# Editing a minibinder against a monoterpene epsilon-lactone hydrolase

Our target is a bacterial monoterpene epsilon-lactone hydrolase.

Target sequence: MSLRAAGLPLPGCLWLSSPWTDLALTGPSLETKAAADPLIGRAYLAELAGLYCAGADPRDPRVSPLYADLAGLPPMLIQVGSAETLLDDAVRLAGVAGAADICVRLQIWPHMIHAWHLFYPEVEDGRRSLASAGRFIRARCA

Starting binder: DNPYIELYLERNEKKGSITIHIYYSDDPSKPPIGISLKFTDSSLLSLAEKIYRSILREIKENPKNPEKVLAFILSMFLI

In silico complex, binder last:
């Protein structure tokens, strides 16, 4: 998101894994997935948002991509686990991107958590999601 | 006196939860760093066991570099 604001050339595609897109913490999954998510909760995100924003408005589009004008961004793949508190950050970003006529793929991986790709040797959906991302990147960034 | 990392799996069969405990120390005069990953959703218990085995593998593959394993674990929290 910030690459466009800085005037840098855009990449051919975007791969977003469990993106945190709303630092105002308004996503419903912060509550509905709070008990399921073993890693990321409201308190942790609130602390990070306070440090990152440093008093600035958390709804500022330079801070929270959910509120930005996404028109002109390249094709994007968004992957998120269904057990994540960040679920609705990803889902809502896909909606905003789609409304801006961006080619967007949203993949919700059932019963996966934040950073599940790290466990690809033991977790099959870690391997499968990485393979899916690789195919997307090859097709769009070639 | 050497840095270490310890990994412990706690099963609570009455509540149907799994907690993965990770303890890291690089200075015996200080308390260790403790990280707990608590899985209370029954649909995630198999995933919890696989995550435990993955961390155990990292420890076995880096026996002289526990700080590298800590960095791997902390990367789980990057957003």
């Amino acid at each position: 998101m910030s690459l466009r604001a800085a005037g840098l050339p855009l990449p051919g595609c975007l791969w977003l894994s469990s993106p945190w897109t709303d630092l105002a913490l308004t996503g419903p999954s912060l509550e509905t997935k709070a008990a399921a998510d073993p890693l990321i909760g409201r308190a942790y995100l609130a602390e990070l948002a306070g440090l990152y924003c440093a008093g600035a408005d958390p709804r500022d589009p330079r801070v929270s991509p959910l509120y930005a004008d996404l028109a002109g961004l390249p094709p994007m793949l968004i992957q998120v686990g269904s057990a994540e508190t960040l679920l609705d950050d990803a889902v809502r970003l896909a909606g905003v991107a789609g409304a801006a006529d961006i080619c967007v793929r949203l993949q919700i991986w059932p019963h996966m958590i934040h950073a599940w790709h790290l466990f690809y040797p033991e977790v099959e959906d870690g391997r499968r999601s990485l393979a899916s991302a690789g195919r997307f990147i090859r097709a769009r960034c070639a | 006196d050497n840095p270490y990392i310890e990994l412990y799996l706690e099963r609570n069969e009455k509540k149907g939860s799994i907690t993965i405990h990770i303890y890291y120390s690089d200075d015996p005069s200080k308390p260790p760093i403790g990280i707990s990953l608590k899985f209370t959703d029954s649909s995630l218990l198999s995933l919890a066991e696989k995550i435990y085995r993955s961390i155990l593998r990292e420890i076995k593959e880096n026996p002289k570099n526990p700080e590298k394993v800590l960095a791997f674990i902390l990367s789980m929290f990057l957003i």

Every structure and outcome here is a computer's prediction, and none is a laboratory measurement.

## Tyrosine in place of Phe39, asparagine in place of Arg57

We begin on the binder's third strand, where Phe39 rests against the target's Pro38 and Ile113, and its first helix, where Arg57 forms a salt bridge with target Glu122.

This mutant ranks far below the starting design, our incumbent, and has no reliable placement on the target. A hydroxyl may be unwelcome among nonpolar neighbours, or the lost charge may matter.

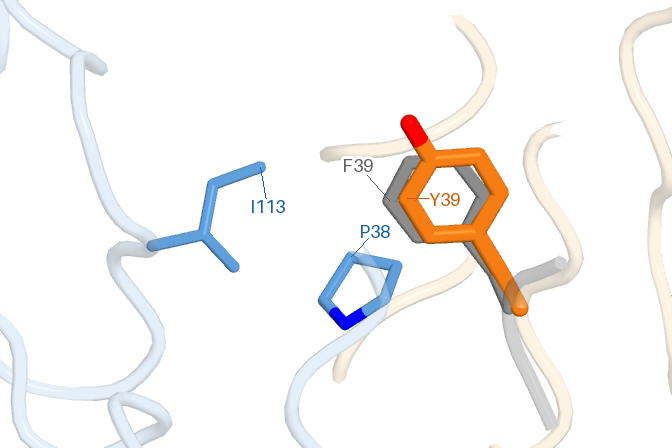
Tyrosine in place of Phe39, overlaid on the earlier pose near target Pro38 and Ile113, with the old side chain gray, the new orange and the target blue. Here and below, any dashes link polar atoms that lie close in one sampled model; some don't hold up in repeat predictions, and the text doesn't count them.

## Serine in place of Ile51, alanine in place of Ile79

Ile51, on the first helix, touches target Phe119. Ile79, the binder's last residue, nestles among target Trp20, Leu45 and Leu48.

Predicted binding is much weaker, with no convincing complex. Both edits remove hydrophobic surface, a plausible cause.

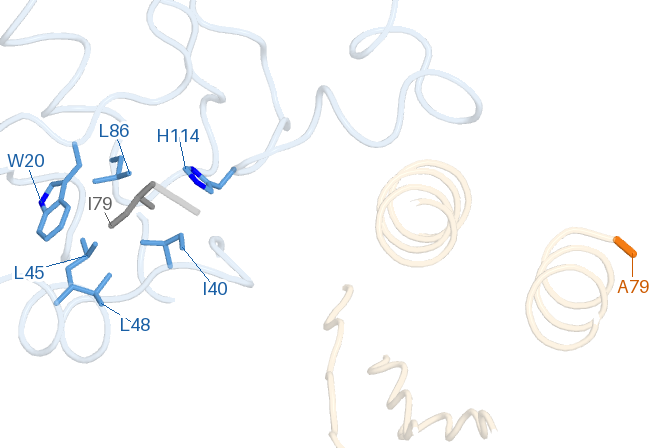
Alanine in place of Ile79, overlaid on the earlier pose near target Trp20, Leu45 and Leu48.

## Isoleucine in place of both Met76 and Phe77

On the second helix, Met76 reaches target Leu39, Leu118 and Phe119. Phe77 touches target Leu39 and makes a backbone hydrogen bond to target Tyr44.

The pair ranks much lower, and its docking is uncertain. Perhaps a short, branched isoleucine cannot follow flexible methionine's path.

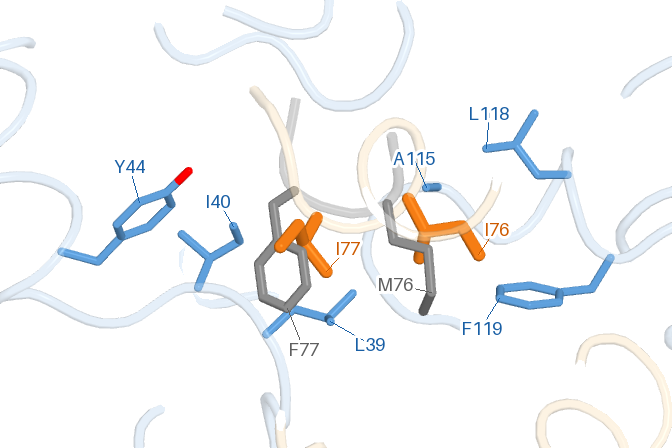
Isoleucine in place of Met76 and Phe77, near target Leu39, Tyr44, Leu118 and Phe119.

## Isoleucine in place of Met76, leucine in place of Phe77

Now we revisit those two residues beside target Leu39, changing only the replacement at 77.

Again predicted binding is far weaker, without a settled pose. Suspicion falls on the shared edit at 76, though it is never tested alone.

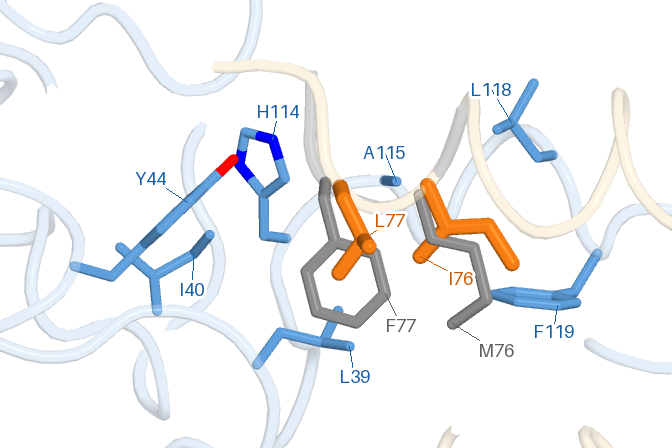
Isoleucine in place of Met76 and leucine in place of Phe77, near target Leu39, Tyr44 and Phe119.

## Glutamine in place of Leu44

Leu44, on the first helix, lies against target Ala83 and His111.

This mutant ranks higher and becomes the incumbent. Gln44 hydrogen-bonds to the target backbone at Ala36 and His111, while binder Asp41 and Leu47 each give up a contact. The amide probably satisfies polar groups that leucine can only cover.

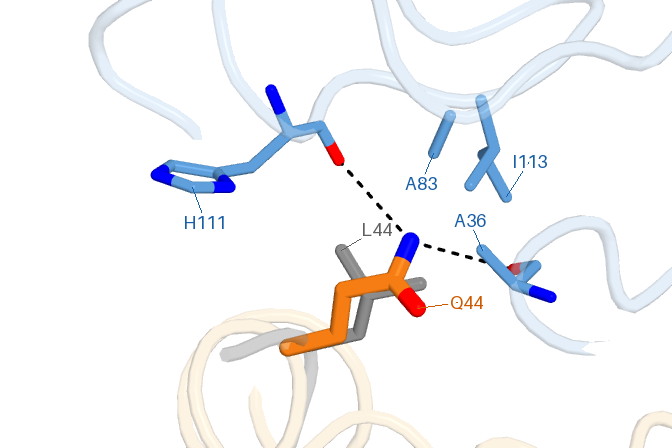
Glutamine in place of Leu44, near target Ala36, Ala83 and His111.

## Valine in place of Ile51, lysine in place of Leu56

In the incumbent, Ile51 touches target Ile113 and Phe119. Leu56, further along the helix, has no lasting target contact.

Predicted binding is stronger, so we keep both edits. Val51 retains Phe119, binder Leu47 regains target Ile113, and Lys56 stays off the interface. Valine may fit more easily, or lysine may better suit a position facing solvent.

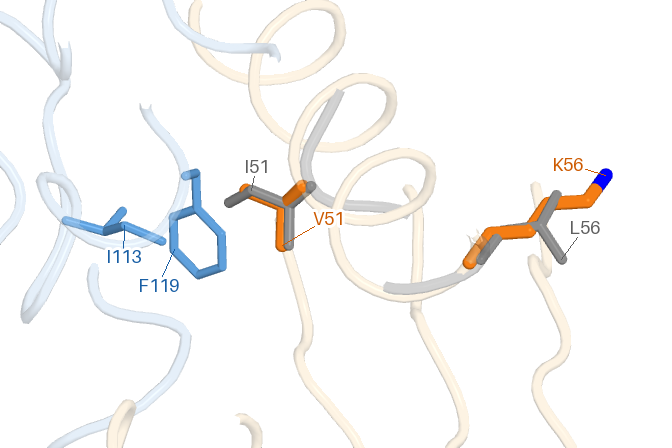
Valine in place of Ile51 and lysine in place of Leu56, with target Ile113 and Phe119.

## Phenylalanine in place of Leu37, isoleucine in place of Phe77

Leu37, on the third strand, and Phe77 both touch target Leu39.

The result ranks far below the incumbent. Yet Phe37 reaches widely, to target Pro38, Leu39, Ile113 and Phe119. Ile77 keeps its backbone bond, but it and binder Met76 lose Leu39. The new ring may crowd its neighbours.

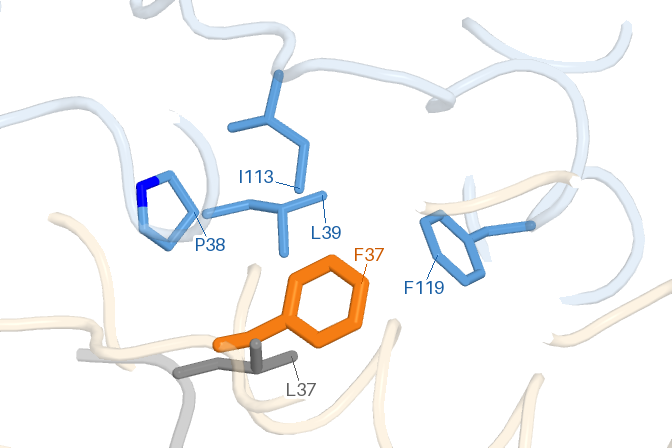
Phenylalanine in place of Leu37, near target Pro38, Leu39, Ile113 and Phe119.

## Tyrosine in place of Leu47, leucine in place of Lys50

Back on the first helix, Leu47 meets target Met112, Ile113 and Val123, while Lys50 lies along target Glu122 and Val123.

Predicted binding weakens sharply, and no dependable pose emerges. Tyrosine may be too bulky, and leucine removes a positive charge beside an acidic residue.

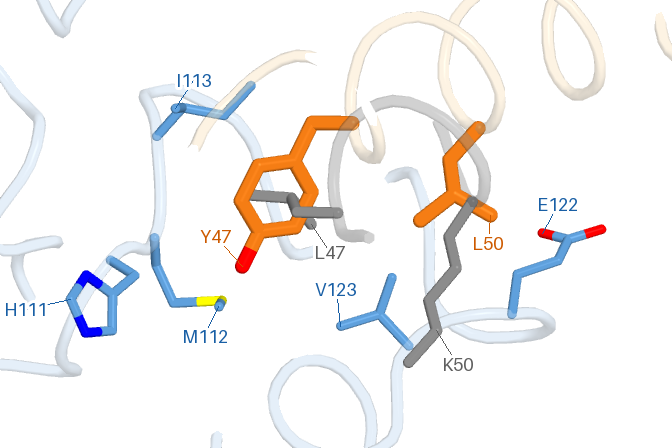
Tyrosine in place of Leu47 and leucine in place of Lys50, near target Met112, Ile113, Glu122 and Val123.

## Glutamine in place of Asp41, arginine in place of Ser54

Asp41, in a loop, only grazes target Ala36. Ser54, on the first helix, touches target Phe119.

Together these edits rank higher, giving a new incumbent. Gln41 settles against Ala36. Arg54 keeps Phe119, hydrogen-bonds to the backbone of target Leu118 and forms a salt bridge with target Glu122, which binder Arg53 releases. Since one salt bridge replaces another, the gain could as easily come from glutamine.

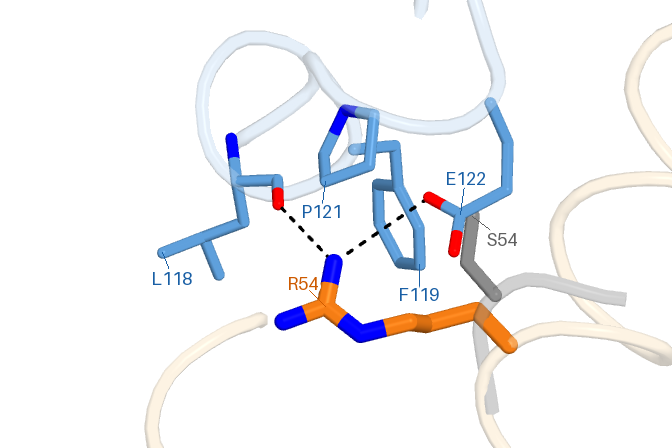
Arginine in place of Ser54, near target Leu118, Phe119 and Glu122.

## Serine in place of Arg54, tyrosine in place of Phe72

Arg54 holds the contacts we just described, and Phe72, on the second helix, leans on target Phe119.

Here predicted binding is weaker. Ser54 touches Phe119 and Glu122, and binder Arg53 recovers its salt bridge. Tyr72 trades its Phe119 packing for a hydrogen bond to the target's Leu118 backbone, possibly a poor exchange.

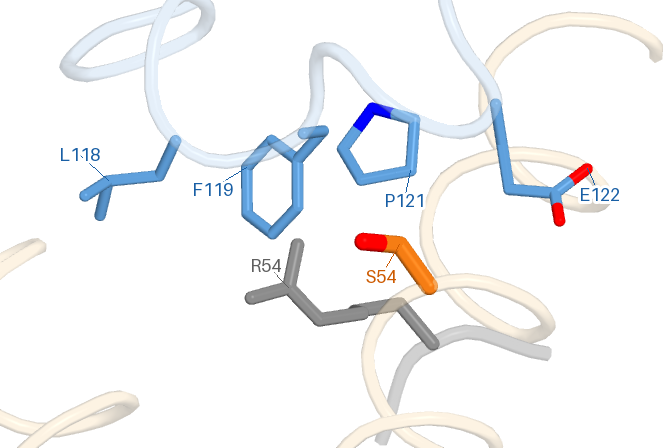
Serine in place of Arg54, near target Leu118, Phe119 and Glu122.

## Serine in place of Arg54, isoleucine in place of Phe77

Once more we remove Arg54's bonds to target Leu118 and Glu122, this time also editing Phe77, which now touches target Leu39 and Tyr44.

This mutant outranks the incumbent and replaces it. Ser54 rests on Phe119 and Glu122, Ile77 preserves phenylalanine's contacts, and binder Lys38 gains a backbone hydrogen bond with target Pro38. So Arg54 is dispensable, and isoleucine can suit 77, which suggests that the partner edits explain their earlier setbacks.

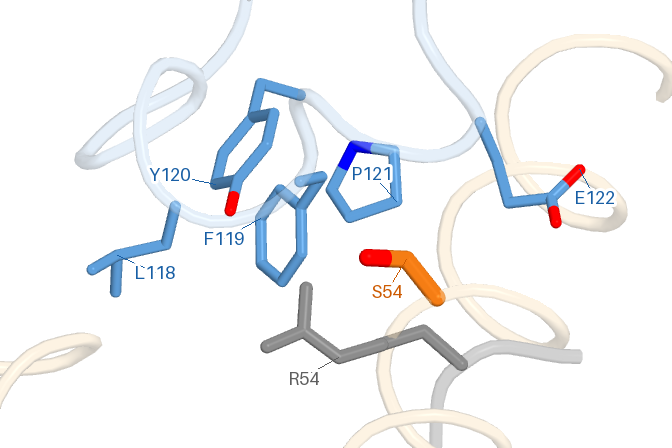
Serine in place of Arg54, with target Leu118, Phe119, Pro121 and Glu122.

## Leucine in place of Ser36, asparagine in place of Lys38

On the third strand, Ser36 brushes target Pro38 and Leu39, and Lys38 makes that backbone bond.

The ranking falls steeply, with no trustworthy pose. Contacts offer little explanation, since asparagine could make the same bond; the strand itself may be disturbed.

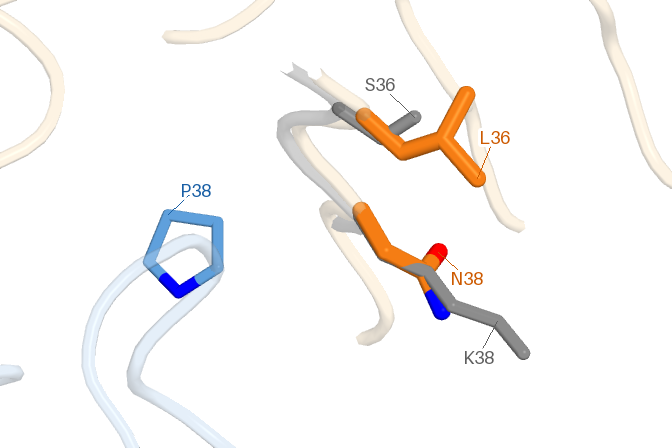
Leucine in place of Ser36 and asparagine in place of Lys38, overlaid on the earlier pose near target Pro38.

## Phenylalanine in place of Leu47, threonine in place of Leu78

Leu47 touches target Met112 and Val123. In the binder's tail, Leu78 makes a backbone hydrogen bond to target His114.

Predicted binding is much weaker. Phe47 keeps both contacts and adds target Ile113, and Thr78 keeps the bond, so contacts do not explain the drop. Still, both aromatics tried at 47 appear in much lower-ranked mutants, hinting at limited room.

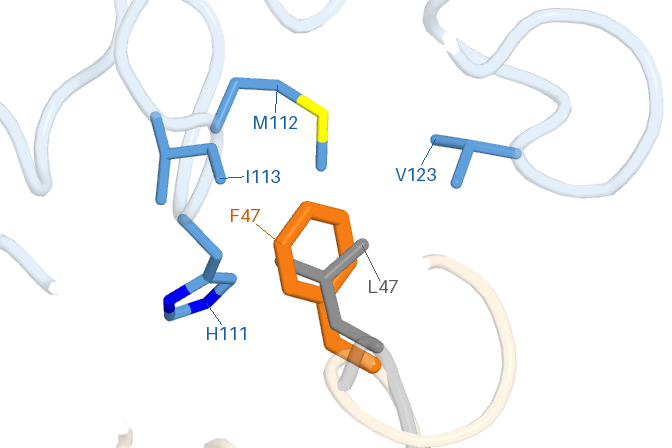
Phenylalanine in place of Leu47, near target Met112, Ile113 and Val123.

## Isoleucine in place of Thr40, leucine in place of Arg57

From its loop, Thr40 hydrogen-bonds to the backbone of target Ala35. Arg57 touches target Pro121 and pairs with Glu122.

This combination ranks far lower and finds no clear binding position. Neither hydrophobic side chain can supply those polar interactions, which is the likely cost.

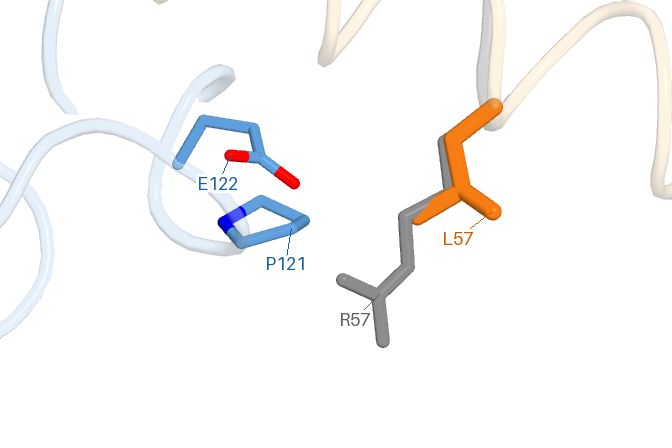
Leucine in place of Arg57, near target Pro121 and Glu122.

## Isoleucine in place of Ser54, phenylalanine in place of Ile77

Ser54 sits against target Phe119 and Glu122, and Ile77 against target Leu39 and Tyr44.

The incumbent ranks higher than this mutant. Ile54 keeps serine's neighbours, Phe77 retains its backbone bond but loses packing against Tyr44, and binder Lys38 loses its bond. That fits a preference for isoleucine at 77, although a greasy residue beside Glu122 could also be responsible.

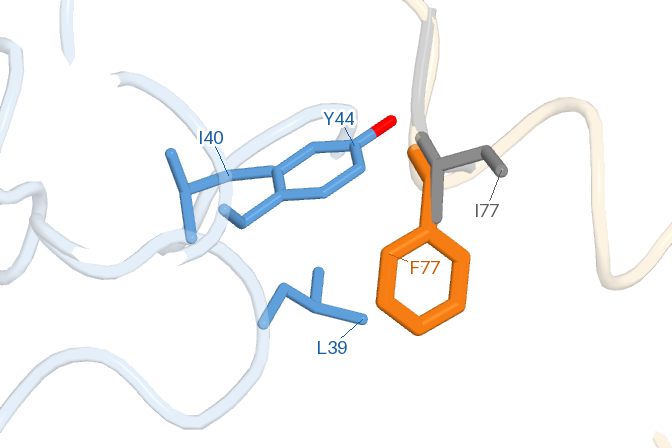
Phenylalanine in place of Ile77, near target Leu39, Ile40 and Tyr44.

## Isoleucine in place of Lys50, lysine in place of Ile55

On the first helix, Lys50 touches target Glu122 and Ile55 touches target Phe119.

Predicted binding drops far below the incumbent's, leaving the pose unresolved. The likely trouble is mismatched chemistry: a hydrocarbon beside the acid and a charge beside the aromatic ring.

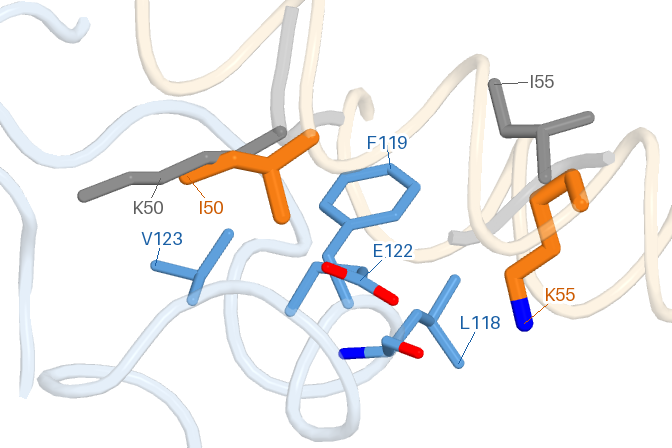
Isoleucine in place of Lys50 and lysine in place of Ile55, overlaid on the earlier pose near target Phe119 and Glu122.

## The final design and what the target wants

The best design carries glutamine in place of Asp41 and Leu44, valine in place of Ile51, lysine in place of Leu56 and isoleucine in place of Phe77. It ranks far above the start, with a confidently predicted interface.

Final binder: DNPYIELYLERNEKKGSITIHIYYSDDPSKPPIGISLKFTQSSQLSLAEKVYRSIKREIKENPKNPEKVLAFILSMILI

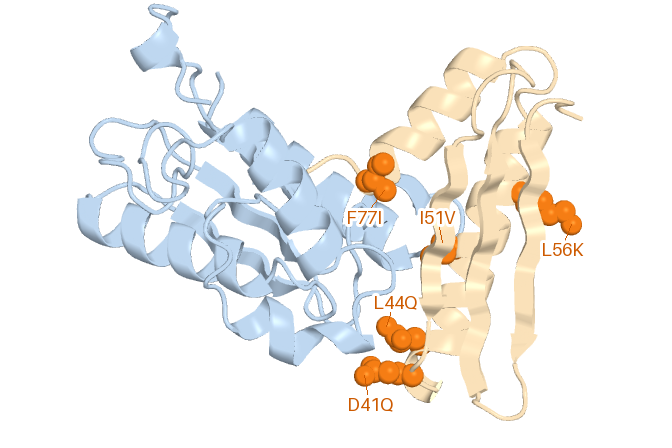
The final complex, with the target pale blue, the binder pale orange and side chains that differ from the start as orange spheres.

The predictions favor hydrophobic cover for target Phe119, supplied by binder Val51, Ile55, Phe72 and Met76. They also favor binder Phe39 against target Pro38 and Ile113, Leu47 against target Met112 and Val123, Ile77 against target Leu39 and Tyr44, and Ile79 reaching target Trp20 and Leu45.

Around that core, they favor polar partners for the target's backbone: binder Thr40 at Ala35 and Gln44 at Ala36, the latter being the only edit tested alone. The binder's own backbone bonds at 38, 77 and 78, and its positive Lys50, Arg53 and Arg57 face target Glu122.

What should we avoid? With the caution that paired edits share the blame, the predictions disfavor aromatics at binder positions 37 and 47, tyrosine at 39 or 72, isoleucine at 76, alanine at 79, polar residues at 51 or 55, and removing the charges at 50 or 57.